# A minibinder against a Flavobacterium Immunity protein 30 domain

The starting design was a 93-residue helical minibinder that had no well-defined position on its target, an Immunity protein 30 domain-containing protein from Flavobacterium. All structures and binding outcomes described here were computed, and none was measured.

Target: MNIKKLFSFSKKAKIFNLFDKAIETKSSEILLKALHFVFKEQIDLDYVNYFMRLLPEAWHEEHEEIINLIWLHNLNDDVFSDVLYLIAVNPETYRKYDDENESTLRKCIHVLREINSEKSNLYIEKLKSLNNPNVYFALENYN

Starting design: NRRAHRLKRALRAVERLEAMPDENLDRQRDKAIDLLEKKARHRSRELGRLVPEILVFYRDQPISAFREFLERLREAVREAYEREVAEGERRAA

The predicted pose of the binder on its target:
Amino acid sequence: MNIKKLFSFSKKAKIFNLFDKAIETKSSEILLKALHFVFKEQIDLDYVNYFMRLLPEAWHEEHEEIINLIWLHNLNDDVFSDVLYLIAVNPETYRKYDDENESTLRKCIHVLREINSEKSNLYIEKLKSLNNPNVYFALENYN
Amino acid sequence: NRRAHRLKRALRAVERLEAMPDENLDRQRDKAIDLLEKKARHRSRELGRLVPEILVFYRDQPISAFREFLERLREAVREAYEREVAEGERRAA
């Protein structure tokens, strides 16, 4: 066993324990602590389960930051398409903190574009029908 | 107030990018630049027009130069946030 791989596994276990505790107690503070450590790490597919459990929750305000992690690390997994659409079309539940530029919505679209599946592209077409200029801005500026 | 909240979130975004290992940040530099451009546009109209040109310049620089820029950006955003909080407190008095 590579000694660096053993230390990486230990750090991941600590982060996952923080995620477990944040979800169990619905603690925004513990979630912020976990996310601070996650940004320091190499992020792989083991994180997908936790991101899927956190993204549909309304007790925290970290949706944009979790989507940023998915985007920055190219975790382009179609499992996210349903929840990204859910966040995109429900601002009052998941993204009250968005301002008039709706950065969380625009990040949902960026990730849906990179997933590039039949489902994610269907969701993009549904978003385009909403006549929201922030949708069009996200589609034009990233391409 | 909304402007102070927006600046605090922008500050956190810069700090999180600074925390990334060099390999990750360098590999994802184009996305990091795009994220910073969008956050900077919310801070100042004048800065929002100039920051994209500065960020394009840093796309091709050594990672050490890009980190120096991130540090300066973090300091500028923190100062703007602190000014906004102080102005809000004076208006409330």
């Amino acid at each position: 066993m590579n000694i660096k791989k053993l230390f990486s596994f230990s750090k991941k276990a600590k982060i996952f324990n923080l995620f477990d505790k944040a979800i169990e107690t619905k603690s925004s503070e513990i979630l912020l602590k976990a996310l601070h450590f996650v940004f320091k790490e190499q992020i792989d597919l083991d994180y997908v389960n936790y991101f899927m459990r956190l993204l549909p929750e309304a007790w925290h305000e970290e949706h944009e930051e979790i989507i940023n992690l998915i985007w920055l690390h190219n975790l382009n997994d179609d499992v996210f398409s349903d929840v990204l659409y859910l966040i995109a079309v429900n601002p009052e539940t998941y993204r009250k903190y968005d301002d008039e530029n709706e950065s969380t919505l625009r990040k949902c679209i960026h990730v849906l574009r990179e997933i590039n599946s039949e489902k994610s592209n269907l969701y993009i077409e549904k978003l385009k029908s909403l006549n929201n200029p922030n949708v069009y801005f996200a589609l034009e500026n990233y391409n | 107030n909304r402007r102070a909240h927006r600046l605090k979130r922008a500050l956190r975004a810069v700090e999180r990018l600074e925390a990334m290992p060099d390999e990750n940040l360098d590999r994802q530099r184009d996305k990091a630049i795009d994220l910073l451009e969008k956050k900077a546009r919310h801070r100042s109209r004048e800065l929002g027009r100039l920051v994209p040109e500065i960020l394009v310049f840093y796309r091709d620089q050594p990672i050490s130069a890009f980190r120096e820029f991130l540090e300066r950006l973090r300091e500028a955003v923190r100062e703007a946030y602190e000014r906004e909080v102080a102005e809000g407190e004076r208006r409330a008095a």

Substitutions always refer to the binder, and each design was built on the best design so far.

## Helices 1 and 2

The first design, A19E/P21V, was predicted to be detrimental to binding. It put a negative charge on helix 1 and removed a rigid proline from the following loop. Neither version settled reliably on the target, so no contact could explain the result.

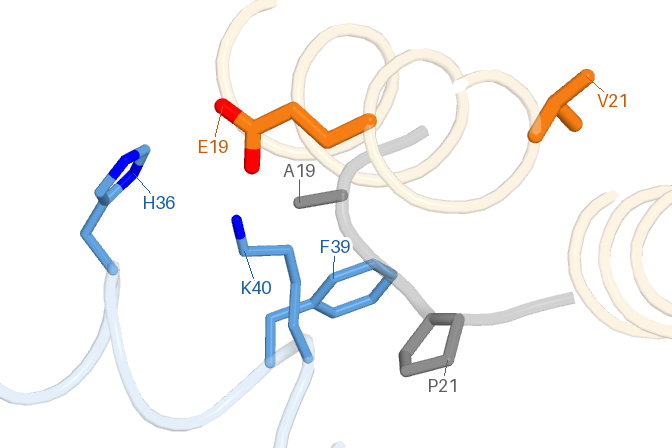
A19E/P21V near target H36, F39 and K40, with old side chains in gray, new ones in orange and target residues in blue. Here and below, any dashes link polar atoms that lie close in one sampled model; the text counts only contacts that most of the models share.

In the modelled complex, R9I bound less favorably than the starting design. A long, positive side chain on helix 1 became a branched hydrophobic one, and the binder's placement remained uncertain.

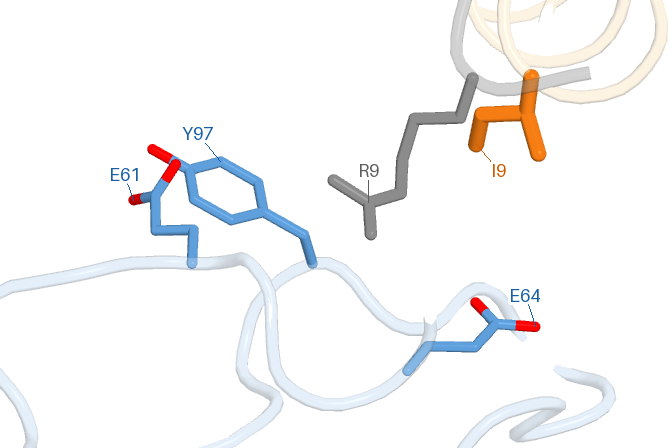
R9I with target E61, E64 and Y97.

R9L/K31G was expected to bind less tightly than the start. It removed a positive charge from each of helices 1 and 2, and glycine tends to destabilize a helix. With no dependable pose, the two effects could not be separated.

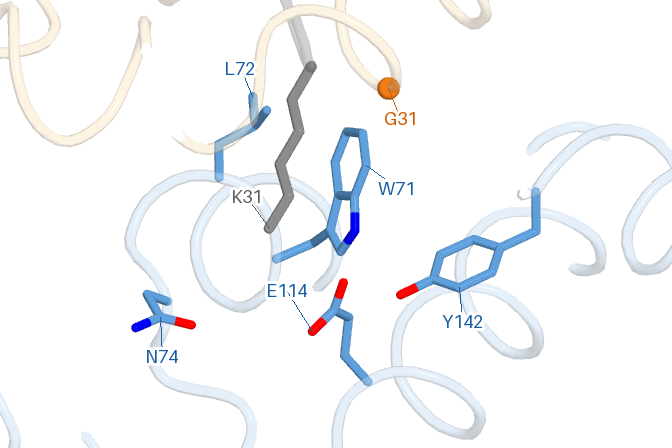
K31G with target W71, L72, N74 and E114.

With R12G, the predicted complex seemed more loosely bound. This helix 1 position lost its whole side chain and gained backbone flexibility, while the binder still found no clear seat.

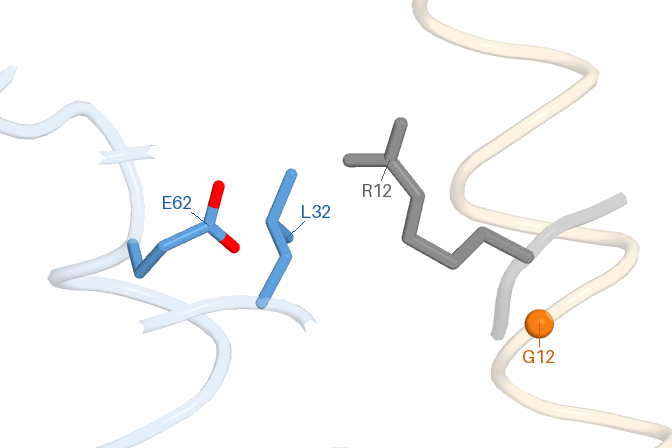
R12G with target L32 and E62.

In the presence of D34E, computed binding appeared diminished. The substitution kept the negative charge on helix 2 and lengthened the side chain by one carbon. The models were too uncertain to show why that mattered.

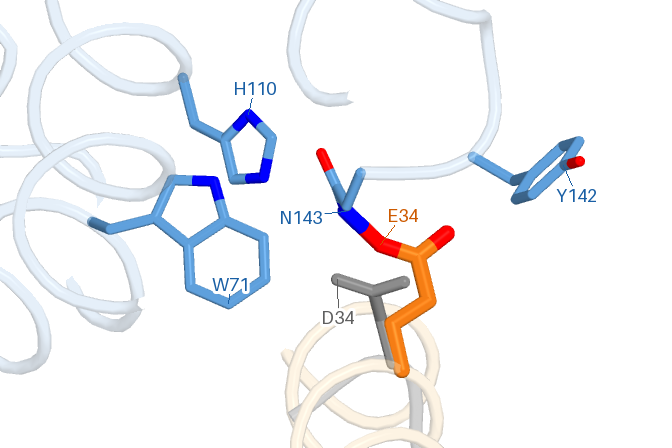
D34E with target W71, H110, Y142 and N143.

R12A was predicted to impair engagement with the target, again without a settled pose. Alanine suits a helix well, so this result and R12G together suggested that losing the arginine was the problem, beyond any flexibility from glycine.

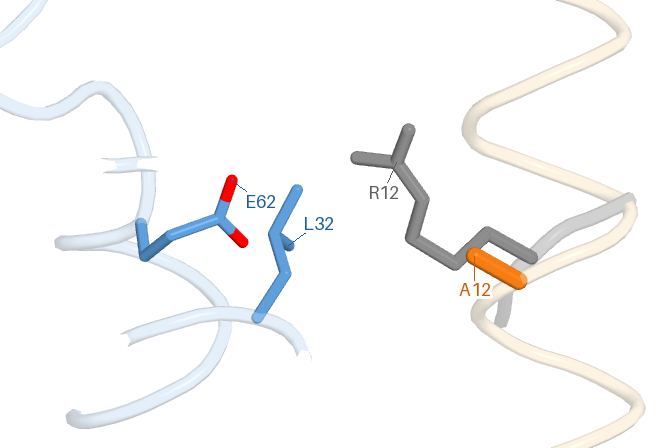
R12A with target L32 and E62.

## The loop after helix 2

H42G was rated strongly beneficial in the predictions and became the best design so far. The binder now took up a defined position, although G42 itself made no lasting contact with the target. Glycine may have let the loop adopt a more suitable shape, or removed an obstructing ring, but the contacts did not establish either explanation.

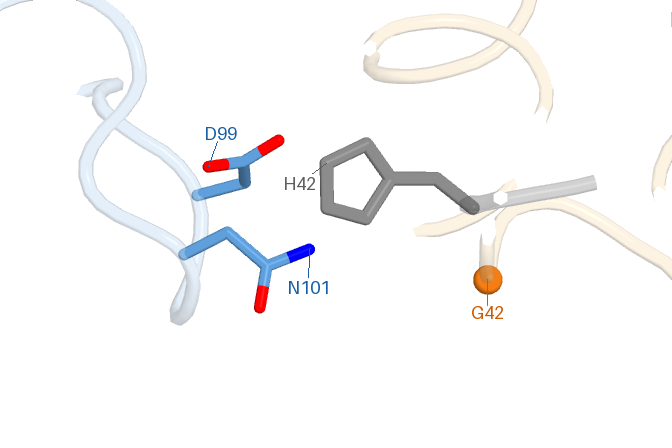
H42G with target D99 and N101.

## The target-facing side of helix 1

In the modelled complex, A19I bound more favorably than the best design so far, and it was carried forward alongside H42G. A19 had touched only target K40, whereas I19 lay against H36, F39 and K40. The larger hydrophobic side chain probably made better use of the two rings and the lysine's carbon chain. Binder R16 also gained a hydrogen bond to the backbone of target L32.

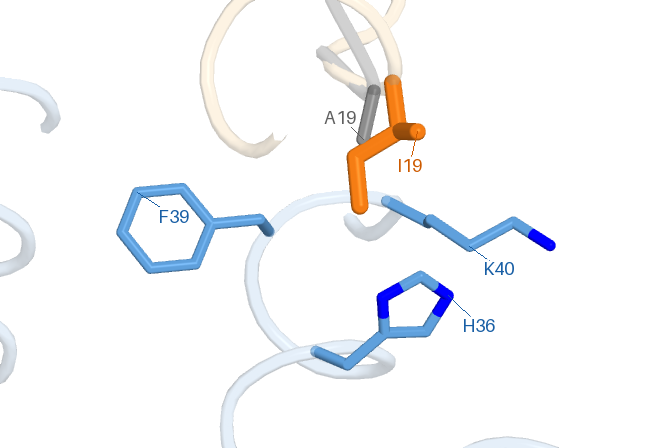
A19I with target H36, F39 and K40.

R12E was expected to bind far less tightly than the best design so far. R12 had rested against target L32 and E65 and formed salt bridges with E62 and E65, while E12 kept no consistent contact. Repulsion from those glutamates was a likely cause. Binder R9 also came away from target Y97, and binder R16 lost its hydrogen bond to target H36.

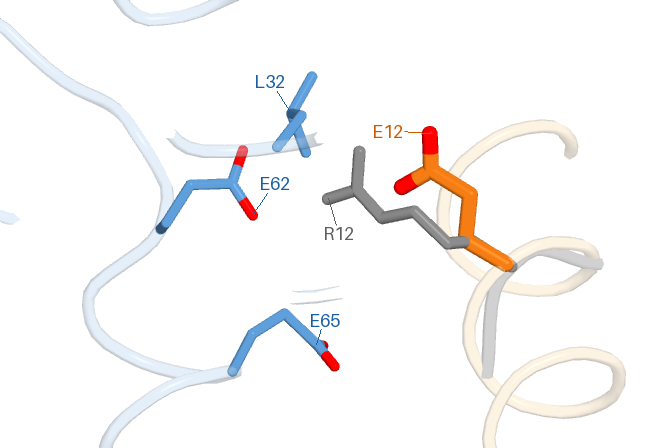
R12E with target L32, E62 and E65.

With R16I, the predicted complex seemed much more loosely bound. R16 had hydrogen-bonded to target H36 and the L32 backbone, formed a salt bridge with E65, and packed against H36, F39 and E65. Isoleucine kept only the F39 contact, suggesting that this site needed a polar group.

Binder R9 picked up a salt bridge to target E65, but binder R12 lost its own, along with its contact to target L32. Binder M20 also slipped off target F39.

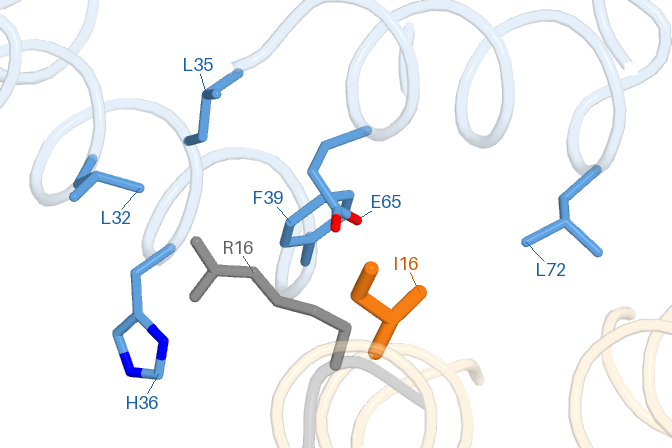
R16I with target L32, H36, F39 and E65.

## The loops flanking helix 2

In the presence of R43K, computed binding appeared essentially unaffected, and arginine was retained. Both side chains formed a salt bridge from the loop after helix 2 to target D99, so either positive group seemed adequate.

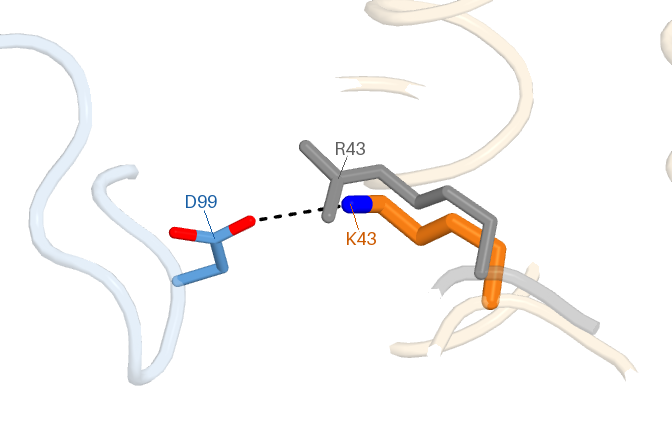
R43K with target D99.

M20L was predicted to impair engagement severely. Both residues, in the loop before helix 2, packed against target F39, so the visible differences lay elsewhere. Binder R9 left target Y97, binder K31 left target L72, and binder N24 lost its hydrogen bond to target Q42, while binder K39 gained one to target S103. Branched leucine may have fitted less easily than flexible methionine and shifted the binder.

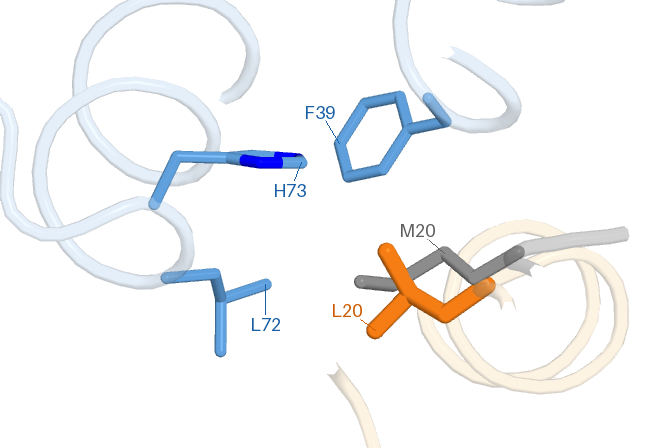
M20L with target F39, L72 and H73.

## Helices 2, 3 and 4

L35I was predicted to be inconsequential and was not adopted at this point. On helix 2, L35 had packed against target N68 and W71, and isoleucine added L72.

Helix 1 traded contacts at the same time. Binder H5 gained a hydrogen bond to target E61, and binder R6 exchanged a salt bridge with target E100 for a hydrogen bond to the D98 backbone. The salt bridge to target E62 passed from binder R12 to R16, and R12 stopped packing against target E65. These gains and losses apparently balanced.

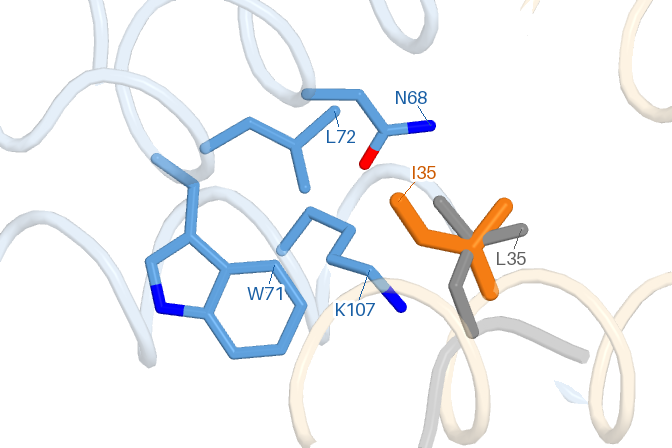
L35I with target N68, W71, L72 and K107.

In the modelled complex, Y58F/I63L bound less favorably than the best design so far. Neither position, on helices 3 and 4 respectively, touched the target consistently before or after. The contacts therefore offered no explanation, though a change in the binder's internal packing was possible.

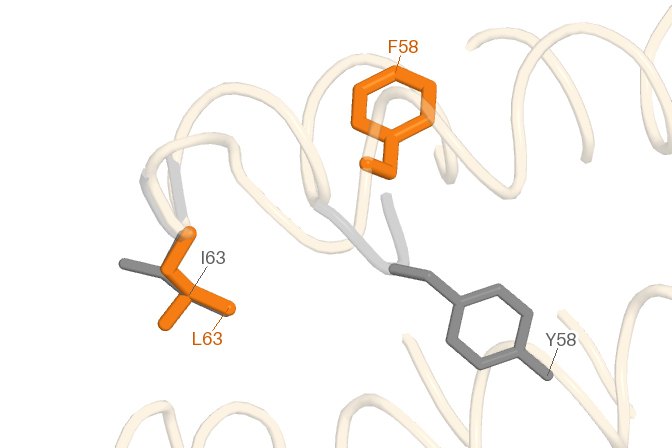
Y58F/I63L, with the old binder laid onto the new pose and no target residue close enough to be drawn.

## Helices 1 and 2 across the interface

R16N/L35I was expected to bind more tightly than the best design so far, and both substitutions were carried forward. N16 gave up arginine's salt bridge to target E65 and its hydrogen bond to the L32 backbone, but its short amide hydrogen-bonded to H36 and E65 while still touching F39. I35 added target L72 and K107 to leucine's contacts with N68 and W71.

Binder H5 gained a hydrogen bond to target E61, binder R43 packed against target D99, and binder R12 let go of target E65. Since L35I alone had been neutral, the gain pointed to R16N or to the combination, but R16N was never tried by itself.

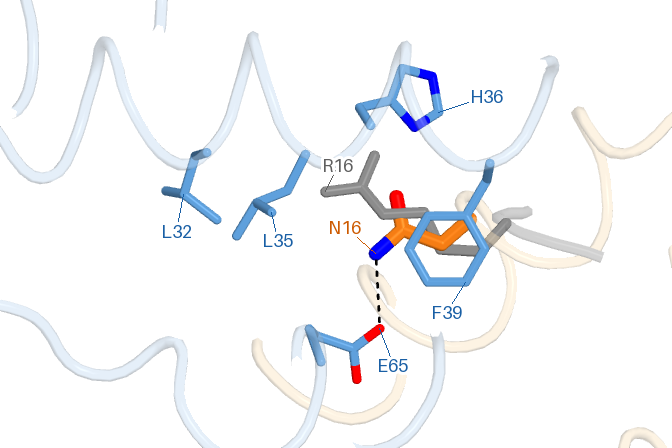
R16N with target L32, H36, F39 and E65.

With R12Q/A13S, the predicted complex seemed far more loosely bound. R12 had packed against target L32 and formed a salt bridge with E62, while A13 only grazed E65. After the substitutions, the binder no longer had a reliable pose. Losing the positive charge fitted the earlier results at position 12, although serine could also have weakened helix 1.

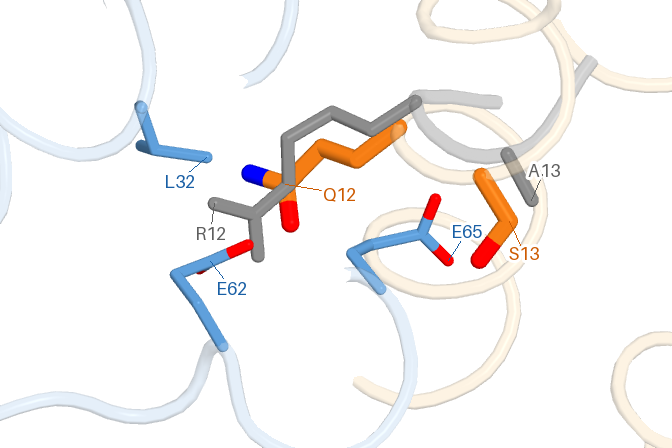
R12Q/A13S laid onto the earlier design's pose, with target L32, E62 and E65.

In the presence of N16A, computed binding appeared greatly diminished. Alanine still touched target F39 but could not replace the hydrogen bonds to H36 and E65, and binder R43 stopped packing against target D99. As with R16I, a nonpolar contact alone seemed insufficient here.

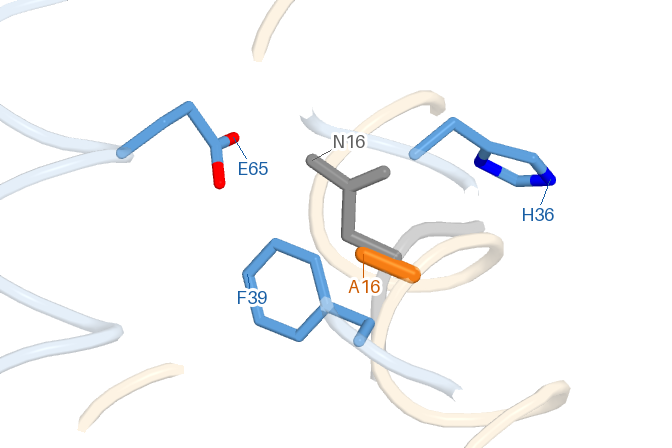
N16A with target H36, F39 and E65.

## The complex as a whole

The best design overall carried R16N/A19I/L35I/H42G. It had a confidently modelled interface and was predicted to bind far better than the start.

Final design: NRRAHRLKRALRAVENLEIMPDENLDRQRDKAIDILEKKARGRSRELGRLVPEILVFYRDQPISAFREFLERLREAVREAYEREVAEGERRAA

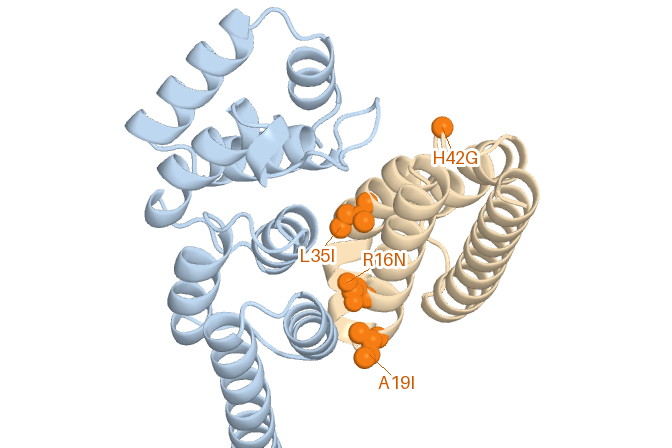
The whole final complex, with the target in pale blue, the binder in pale orange and side chains that differ from the start as orange spheres.

## What the target wants from a binder

The predictions favored positive side chains facing the target's acidic residues. Binder R12 paired with target E62, and every design that replaced it fared worse. Binder R9 reached target E61, E64 and Y97, while either arginine or lysine at binder position 43 served target D99.

Around target H36, F39 and K40, the models favored a hydrogen-bonding side chain at binder position 16, isoleucine at 19 and methionine at 20. Asparagine at 16 did best, in combination with I35.

On helix 2, binder position 35 accepted leucine or isoleucine against target N68 and W71. In the final model, binder K31 and D34 also lay against W71 and formed salt bridges with target E114 and K107, respectively. Glycine was strongly favored over histidine at binder position 42, despite making no lasting contact.

The predictions argued most strongly against a negative charge at binder position 12, a nonpolar residue at 16 and leucine at 20. Even conservative substitutions such as D34E and Y58F/I63L carried a predicted cost.